The target was an RNA polymerase sigma-70 region 2 domain-containing protein from unclassified Nocardioides.

Target sequence: MSTVDASRGAKPDADLLLCLAETAPGPDRVRLERQVVRLHKMMARDIARCYVPLGVEQGRATRLALAALLRAVRTYDHSIRLDFERYATSLIQLELSRSLQSR

Starting antibody Fv, with the heavy chain (HC) and light chain (LC) each numbered sequentially: VH: EVQLVESGGGLVQPGGSLRLSCAASGFSVSLFWMHWVRQAPGKGLEWVASISTKEDSISYADSVKGRFTISADTSKNTAYLQMNSLRAEDTAVYYCARSVMLIDNDDYSLIFDYWGQGTLVTVSS VL: DIQMTQSPSSLSASVGDRVTITCRASQSISDISLAWYQQKPGKAPKLLIYSTAILLSGVPSRFSGSRSGTDFTLTISSLQPEDFATYYCQQSRGPSSWTFGQGTKVELK

Folding the sequences together gives this model.
């Protein structure tokens, strides 16, 4: 995960980008939020893959994880003591957990 | 495929030290809780220690607090158990396990879905 | 810490028998906090059931889990030769203290 793409600087880049997005005009905010999603898509897929053996269909697991990642980007608040990756991981895990319990 | 391979077990005298390694493949240890669980000969399973580097969290069973240290090196995708001041009752097969987190309201649980095959630690004179 | 008391400690059964194993938690836990594992001699434990009643993919449907209050039950509806093993329940609620029951050995009669 992080060992493959050191050029991205995932943690500092996400916090900075979302800070900039908070004050940006609408189109710029959308663009910045999409960039944060792109930077974390592989993380979301890696987490989703771990729930497939528990019984979530792989395409659905990926779809739920990516939807939760988008929700994390839209709801992240810099006053939260968690960094973005920890926050996003929690939301992704919650959504995948709910999928398993509704079976 | 997810694999966990433990190593570092062996025979050690009381008061001695060993370091166990758990090399993981097929997933990143940085995203999940990692665990050590031991089983003395002919006995049941006993949880020993757990770590999440993502959440900066470490937990130990009371029986090993102050003597054992769990750690992870995410660049090597490996978890470790440093065992100091070993006692005869620490003799066991030590399993490494990964867990998947399930969340319900404000509760969470860790489901140990993959286990290594274990490494034997024998503490005797 | 939450204590898990498992009974019986061992049992003898024949192929085709219905087998019931009980695990009692010392306090109430949520459904997501209870898992069951199978362990054969010389092998690592293998997850069978999580969240009290949900079978892991690939686990035969003869296995089932249920609860009544703080009593959790693993049932094998018709015992097969490969089911002779030791079974453990686990309370897996965070943070800390992921406690196992002491195990139930299921032996051929």
């Amino acid at each position: 995960m992080s060992t493959v793409d050191a050029s991205r600087g995932a943690k500092p880049d996400a916090d900075l980008l979302l800070c900039l997005a908070e004050t940006a005009p609408g189109p710029d905010r959308v663009r910045l939020e999409r960039q944060v999603v792109r930077l974390h898509k592989m993380m979301a897929r890696d987490i989703a893959r771990c729930y497939v053996p528990l019984g979530v269909e792989q395409g659905r697991a990926t779809r739920l994880a990516l939807a939760a990642l988008l929700r994390a980007v839209r709801t992240y608040d810099h006053s939260i003591r968690l960094d973005f990756e920890r926050y996003a991981t929690s939301l992704i895990q919650l959504e995948l957990s709910r999928s398993l319990q509704s079976r | 495929e997810v694999q966990l391979v433990e190593s570092g077990g062996g025979l050690v005298q009381p008061g001695g030290s060993l370091r166990l390694s758990c090399a993981a493949s097929g997933f990143s240890v940085s995203l999940f809780w990692m665990h050590w669980v031991r089983q003395a000969p002919g006995k049941g399973l006993e949880w020993v220690a757990s770590i999440s580097t993502k959440e900066d969290s470490i937990s130990y069973a009371d029986s090993v607090k102050g003597r054992f240290t769990i750690s992870a090196d995410t660049s090597k995708n490996t978890a470790y158990l440093q065992m100091n001041s070993l006692r005869a009752e620490d003799t066991a097969v030590y399993y490494c396990a990964r867990s998947v987190m399930l969340i319900d309201n404000d509760d969470y649980s860790l489901i140990f879905d993959y286990w290594g095959q274990g490494t034997l630690v024998t503490v005797s004179s | 810490d939450i204590q898990m008391t498992q009974s019986p400690s061992s049992l003898s059964a024949s192929v085709g028998d219905r087998v019931t194993i009980t695990c009692r938690a010392s306090q109430s836990i949520s459904d997501i906090s209870l898992a069951w594992y199978q362990q054969k001699p010389g092998k690592a434990p293998k997850l069978l059931i999580y969240s009290t009643a949900i079978l892991l993919s690939g686990v035969p449907s003869r296995f089932s889990g249920s609860r009544s209050g703080t009593d959790f039950t693993l049932t094998i509806s018709s015992l097969q030769p490969e089911d002779f093993a030791t079974y453990y329940c686990q309370q897996s609620r965070g943070p800390s203290s992921w406690t196992f029951g002491q195990g139930t050995k299921v032996e051929l009669k």

All structures were predicted, and every binding outcome was computed from those models rather than measured.

In the first trial, LC L55S left the predicted hold on the target about where it was in the parent (the best design so far, here the starting Fv). LC L55, in CDR-L2, had made no consistent contact with the target, which may explain why a small polar residue was tolerated in its place. The variant could not be positioned on the target with confidence, and the replacement was not kept.

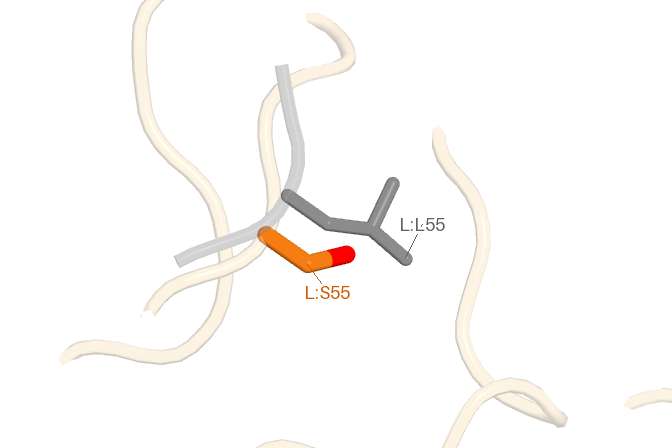
LC L55S, with no target residue near enough to be drawn; close-ups show the old side chain in gray, the new one in orange and target residues in blue. In every panel, a dashed line is a polar contact in that particular model; the description keeps to bonds found in a majority of the models.

HC F32Y/M101S was evaluated next, and this binder was predicted to bind more weakly than the parent. HC F32, in CDR-H1, had rested against target C50. HC M101, in CDR-H3, had packed on target Q93 while its backbone hydrogen-bonded to target Y51 and S97. The replacements added a hydroxyl to the ring and greatly shortened the methionine side chain. With no reliable model of the new complex, the loss could not be assigned to either, and both were dropped.

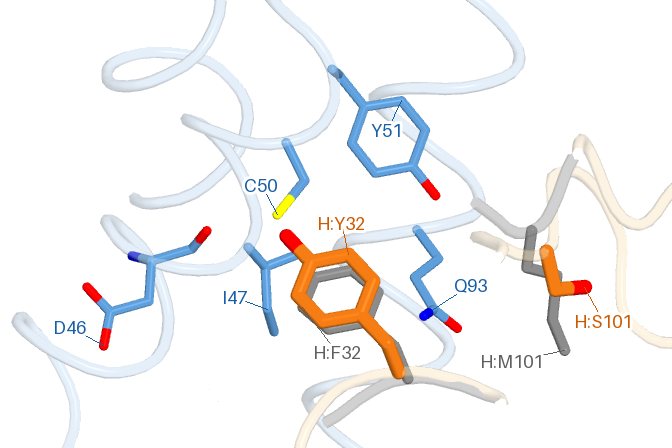
HC F32Y/M101S overlaid on the parent's pose, with target D46, I47, C50, Y51 and Q93.

HC F32W/L102G, compared with the parent, was predicted to reduce affinity for the target. Tryptophan put a larger ring at the position facing target C50, while glycine removed the CDR-H3 side chain that had lain against target S97. Crowding, lost packing or a more flexible loop could each have contributed, but the variant's placement was uncertain and the replacements were not tested separately. The parent was retained.

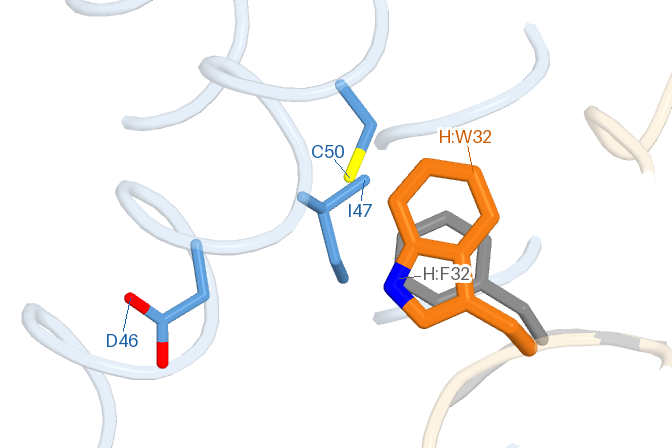
HC F32W overlaid on the parent's pose, with target D46, I47 and C50.

For HC I103P, predicted affinity was diminished relative to the parent. HC I103, in CDR-H3, had packed against Q93 and L94 on a target helix and formed a hydrogen bond from its backbone to target S97. Proline has less nonpolar reach, lacks an amide hydrogen and restricts the backbone, so it may have disturbed both kinds of interaction. No dependable pose was available to confirm this, and isoleucine stayed.

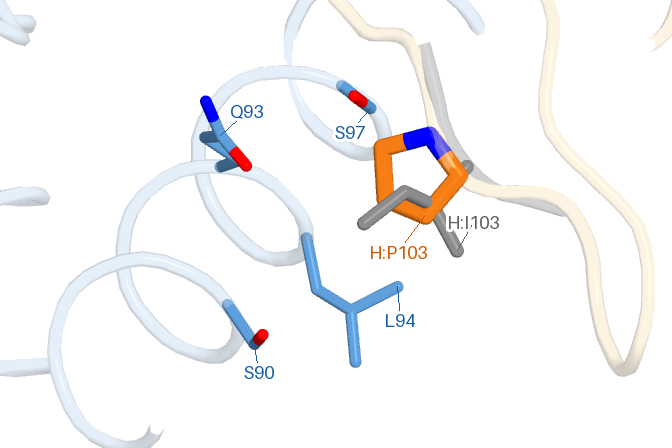
HC I103P overlaid on the parent's pose, with target S90, Q93, L94 and S97.

HC V100I left the modelled grip on the target essentially unchanged from the parent. The valine, in CDR-H3, had sat against target Y51 and L54. Isoleucine, one carbon larger, kept those contacts and also reached target C50, but HC L102 no longer packed on target S97. The gain and the loss may have offset each other. The replacement was not carried forward.

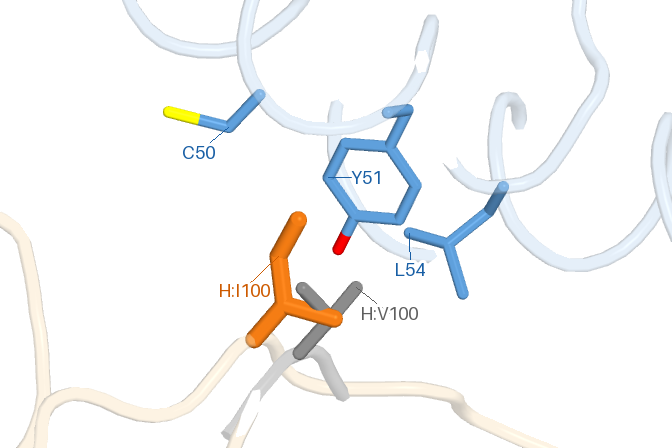
HC V100I, with target C50, Y51 and L54.

When HC E55K was evaluated together with LC Y50N, the binder was expected to bind about as strongly as the parent. HC E55, in CDR-H2, had only grazed target R86. LC Y50, a framework residue, had packed on target L54 and L100 and hydrogen-bonded to the backbone of target L54. Reversing a charge near an arginine and removing an aromatic ring might both have seemed costly, so the parent's contacts did not explain the result. The variant's binding mode was unresolved, and neither replacement was adopted.

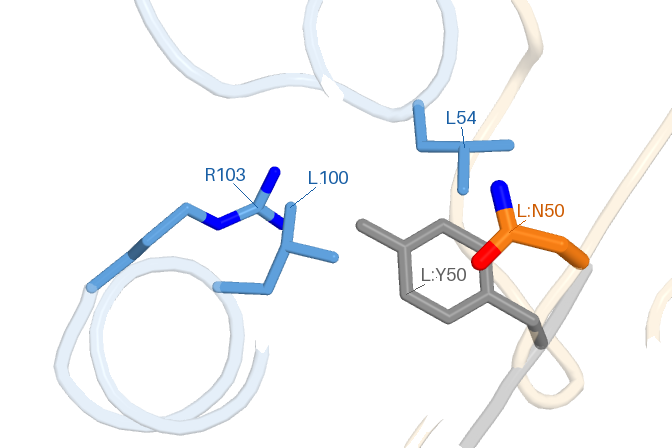
LC Y50N, with target L54, L100 and R103.

HC K54W was predicted to lower affinity relative to the parent. This CDR-H2 lysine had formed a salt bridge with target E85, lain along target R86 and hydrogen-bonded to that arginine through its own backbone. Tryptophan removed the charge and substituted a broad, rigid ring for a slender chain. The ring may have fitted poorly against the helix, although the variant gave no trustworthy pose to show it. The parent was unchanged.

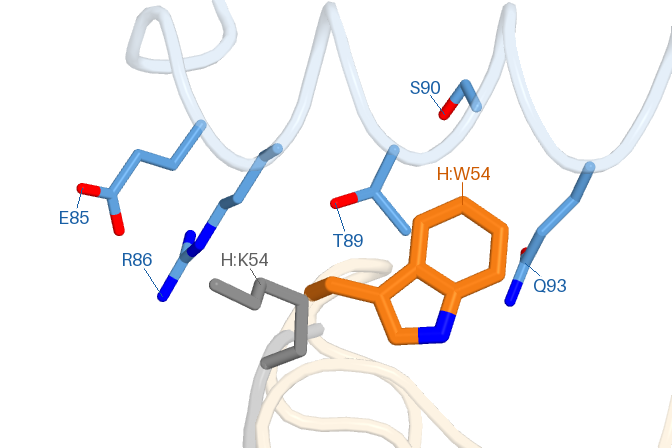
HC K54W, with target E85, R86, T89, S90 and Q93.

With LC L56W, computed affinity fell below that of the parent. LC L56, in CDR-L2, had made a leucine-to-leucine contact with target L54. Tryptophan is also hydrophobic, so its size or shape was the likelier problem, but this remained an inference because the new complex was not confidently modelled. Leucine was kept.

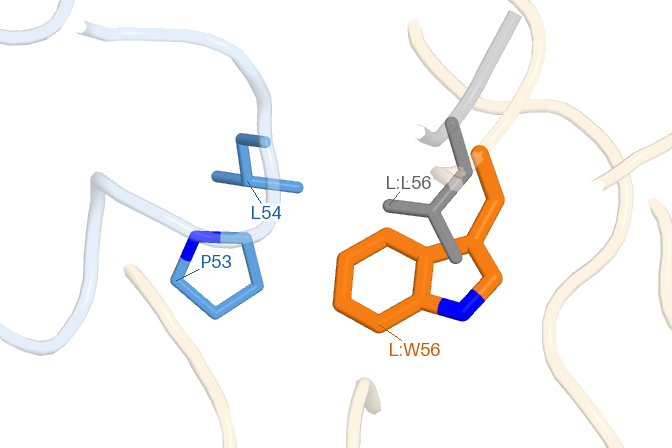
LC L56W, with target P53 and L54.

LC I54K made the predicted hold on the target far tighter than the parent's. The isoleucine, in CDR-L2, had merely brushed L100 and R103 near the target's C-terminus, whereas the lysine hydrogen-bonded to the backbone of target L100. Carbonyl groups at the end of a helix often lack partners, and a long side chain tipped with a positive donor is well suited to them, which plausibly explained the gain. Elsewhere, LC L56 gained packing on target P53 and HC L102 lost its contact with target S97. This variant became the parent.

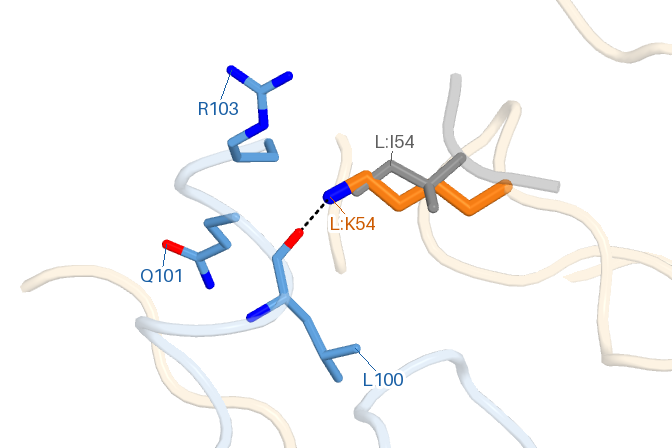
LC I54K, with target L100, Q101 and R103.

On evaluation of HC L31F, the binder was predicted to bind about as well as the new parent. Leucine and phenylalanine at this CDR-H1 position both packed on target M43. The flexible, nonpolar methionine apparently accepted either an aliphatic or an aromatic neighbor, and the larger ring found no further partner. The replacement was not retained.

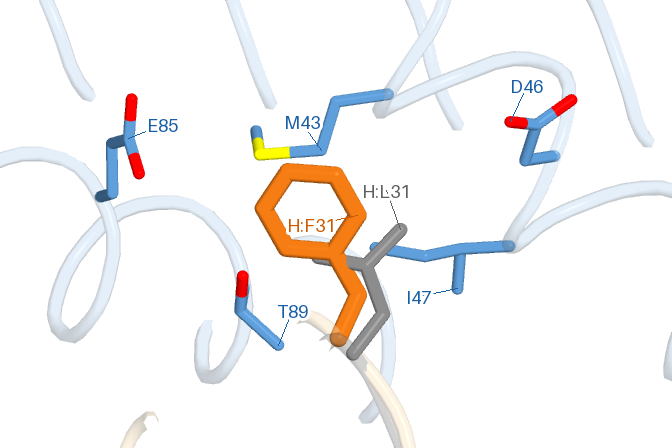
HC L31F, with target M43, D46, I47, E85 and T89.

HC V100M, set against the parent, was predicted to weaken binding. Methionine preserved the valine's packing on target Y51 and L54 and extended it to target C50. Isoleucine had reached the same residues without penalty in the earlier parent, so the contacts alone did not account for the loss. One possibility was that the site favored a compact, β-branched side chain over a long, flexible one. Valine remained.

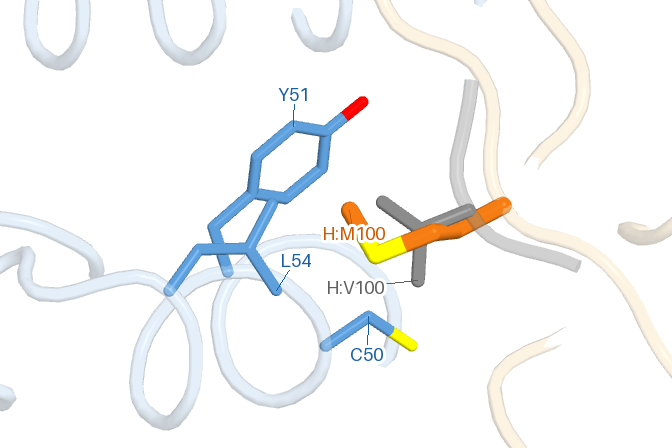
HC V100M, with target C50, Y51 and L54.

For HC K54L/N105G, predicted affinity improved over the parent. In this parent, HC K54 had packed on target R86 and T89 and kept its backbone hydrogen bond to R86, but no longer showed the salt bridge with target E85. Leucine lacked the hydrogen bond and packed on all of target E85, R86 and T89, presumably against the nonpolar portions of their side chains. HC position 105, in CDR-H3, had no persistent target contact as either asparagine or glycine, though glycine could have altered the loop's conformation. Neither replacement could be credited alone, and both were carried forward.

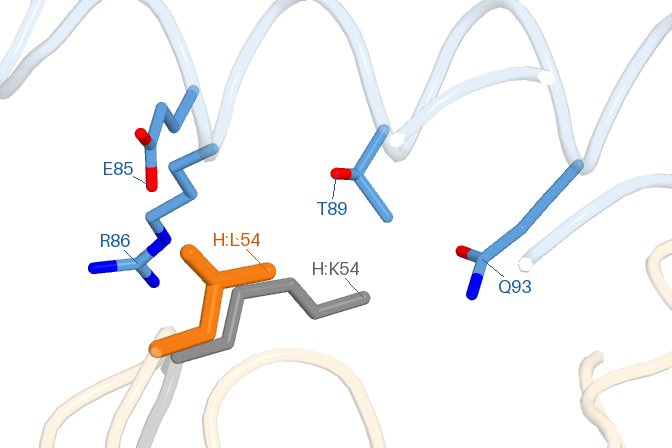
HC K54L, with target E85, R86, T89 and Q93.

HC E55A loosened the computed hold on the target relative to the parent. Glutamate and alanine each made only marginal contact with target R86, and HC L54 gained a backbone hydrogen bond to that residue, so the contacts offered no clear explanation. Lost attraction to the arginine was conceivable, but the charge reversal in the earlier paired trial had carried no evident cost, which left that account in doubt. Glutamate was retained.

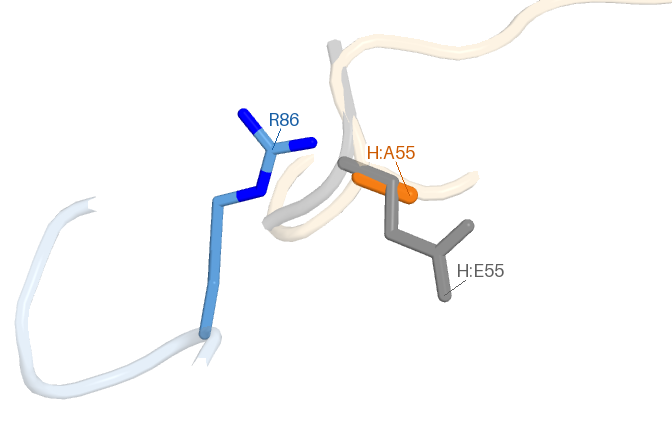
HC E55A, with target R86.

The binder carrying HC L54G was then evaluated and was expected to bind less strongly than the parent. Glycine gave up the leucine's packing on target E85, R86 and T89, leaving a backbone hydrogen bond to R86, and the binder shifted on the target. Together with the tryptophan result, this suggested that the position needed a side chain of moderate bulk lying along the helix. The replacement was discarded.

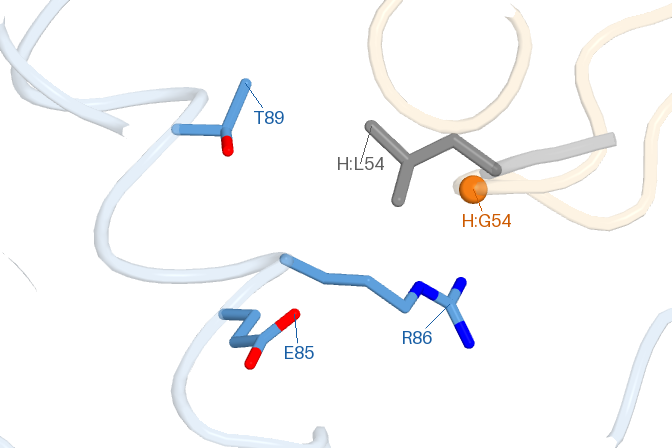
HC L54G, with target E85, R86 and T89.

LC L56G, compared with the parent, was predicted to reduce affinity sharply. The leucine had covered target P53 and L54, whereas glycine scarcely reached P53. HC I103 also lost a backbone hydrogen bond to target Q101, and new packing of HC R98 on target C50 did not compensate. Since tryptophan had also been unfavorable here, this nonpolar patch appeared to call for a medium-sized hydrophobic partner. LC L56 was kept.

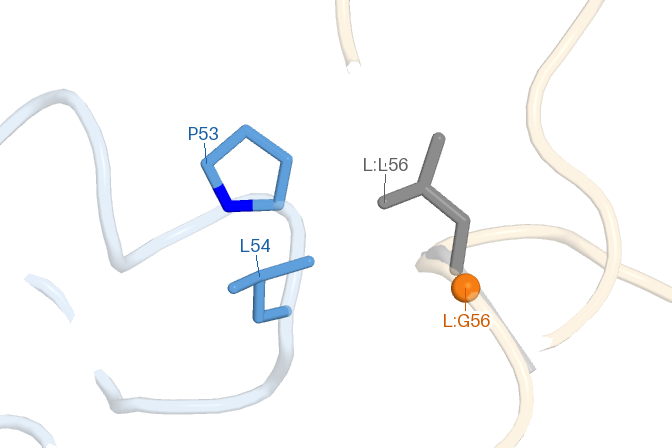
LC L56G, with target P53 and L54.

With HC M101T, modelled affinity rose above that of the parent. Threonine, like methionine, packed on target Q93 and hydrogen-bonded through its backbone to target Y51, so the improvement was not evident from the contacts. Its short, β-branched side chain may have steadied CDR-H3 while still covering Q93. Serine, which lacks that branch, had been tested only in an unfavorable pair and could not settle the point. The replacement was kept.

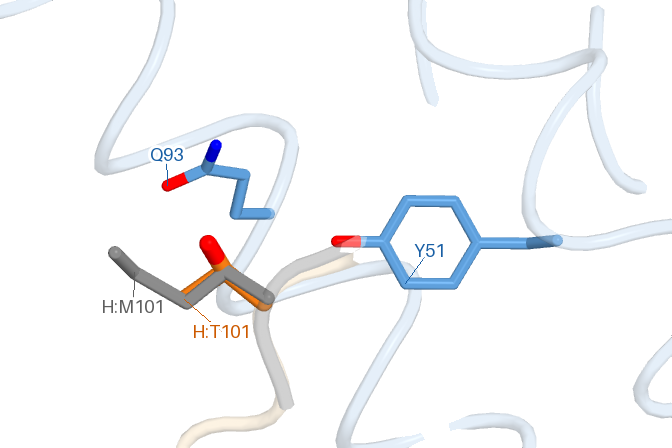
HC M101T, with target Y51 and Q93.

The best design overall combined HC K54L/M101T/N105G with LC I54K. It was predicted to bind far more strongly than the starting Fv, and its interface was modelled with confidence.

Final sequence: VH: EVQLVESGGGLVQPGGSLRLSCAASGFSVSLFWMHWVRQAPGKGLEWVASISTLEDSISYADSVKGRFTISADTSKNTAYLQMNSLRAEDTAVYYCARSVTLIDGDDYSLIFDYWGQGTLVTVSS VL: DIQMTQSPSSLSASVGDRVTITCRASQSISDISLAWYQQKPGKAPKLLIYSTAKLLSGVPSRFSGSRSGTDFTLTISSLQPEDFATYYCQQSRGPSSWTFGQGTKVELK

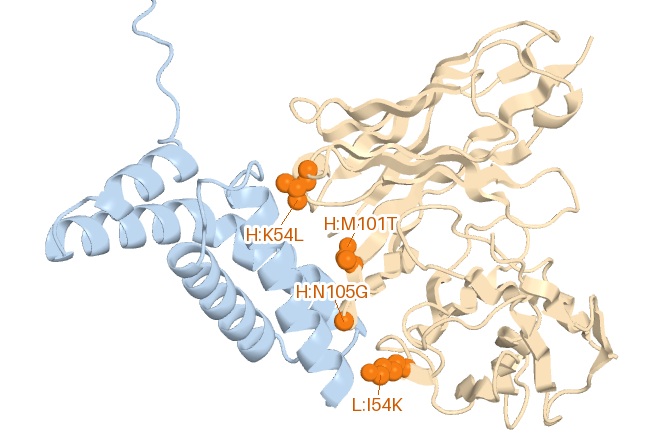
The whole final complex, with the target in pale blue, the binder in pale orange and side chains that differed from the start as orange spheres.

Overall, the predictions favored closely fitting nonpolar side chains on the target's helices, supported by hydrogen bonds involving the backbone of one partner or the other. The largest effects arose in CDR-L2, which favored lysine at LC 54 as a donor to the backbone of target L100, and leucine at LC 56 over target P53 and L54. In the final model, LC Y50 and LC S57 added packing and hydrogen bonds to the backbone of target L54 and P53, respectively.

In CDR-H3, the predictions favored β-branched residues: valine or isoleucine at HC 100 against target C50 and Y51, threonine at HC 101 against target Q93, and isoleucine at HC 103 against target Q93 and L94. The backbone of this loop bonded to target Y51, S97 and Q101, and HC L102 packed on target Y51. Target E85, R86 and T89 accommodated leucine at HC 54, with glutamate preferred to alanine at HC 55 beside target R86. Target M43 accepted leucine or phenylalanine at HC 31, and phenylalanine at HC 32 remained the partner of target C50.

The predictions disfavored both glycine and tryptophan at HC 54 and LC 56, as well as methionine at HC 100 and proline at HC 103. Larger aromatics at HC 32 appeared only in unfavorable pairs and so warranted caution. Added bulk alone brought no predicted gain, even where it reached more of the target.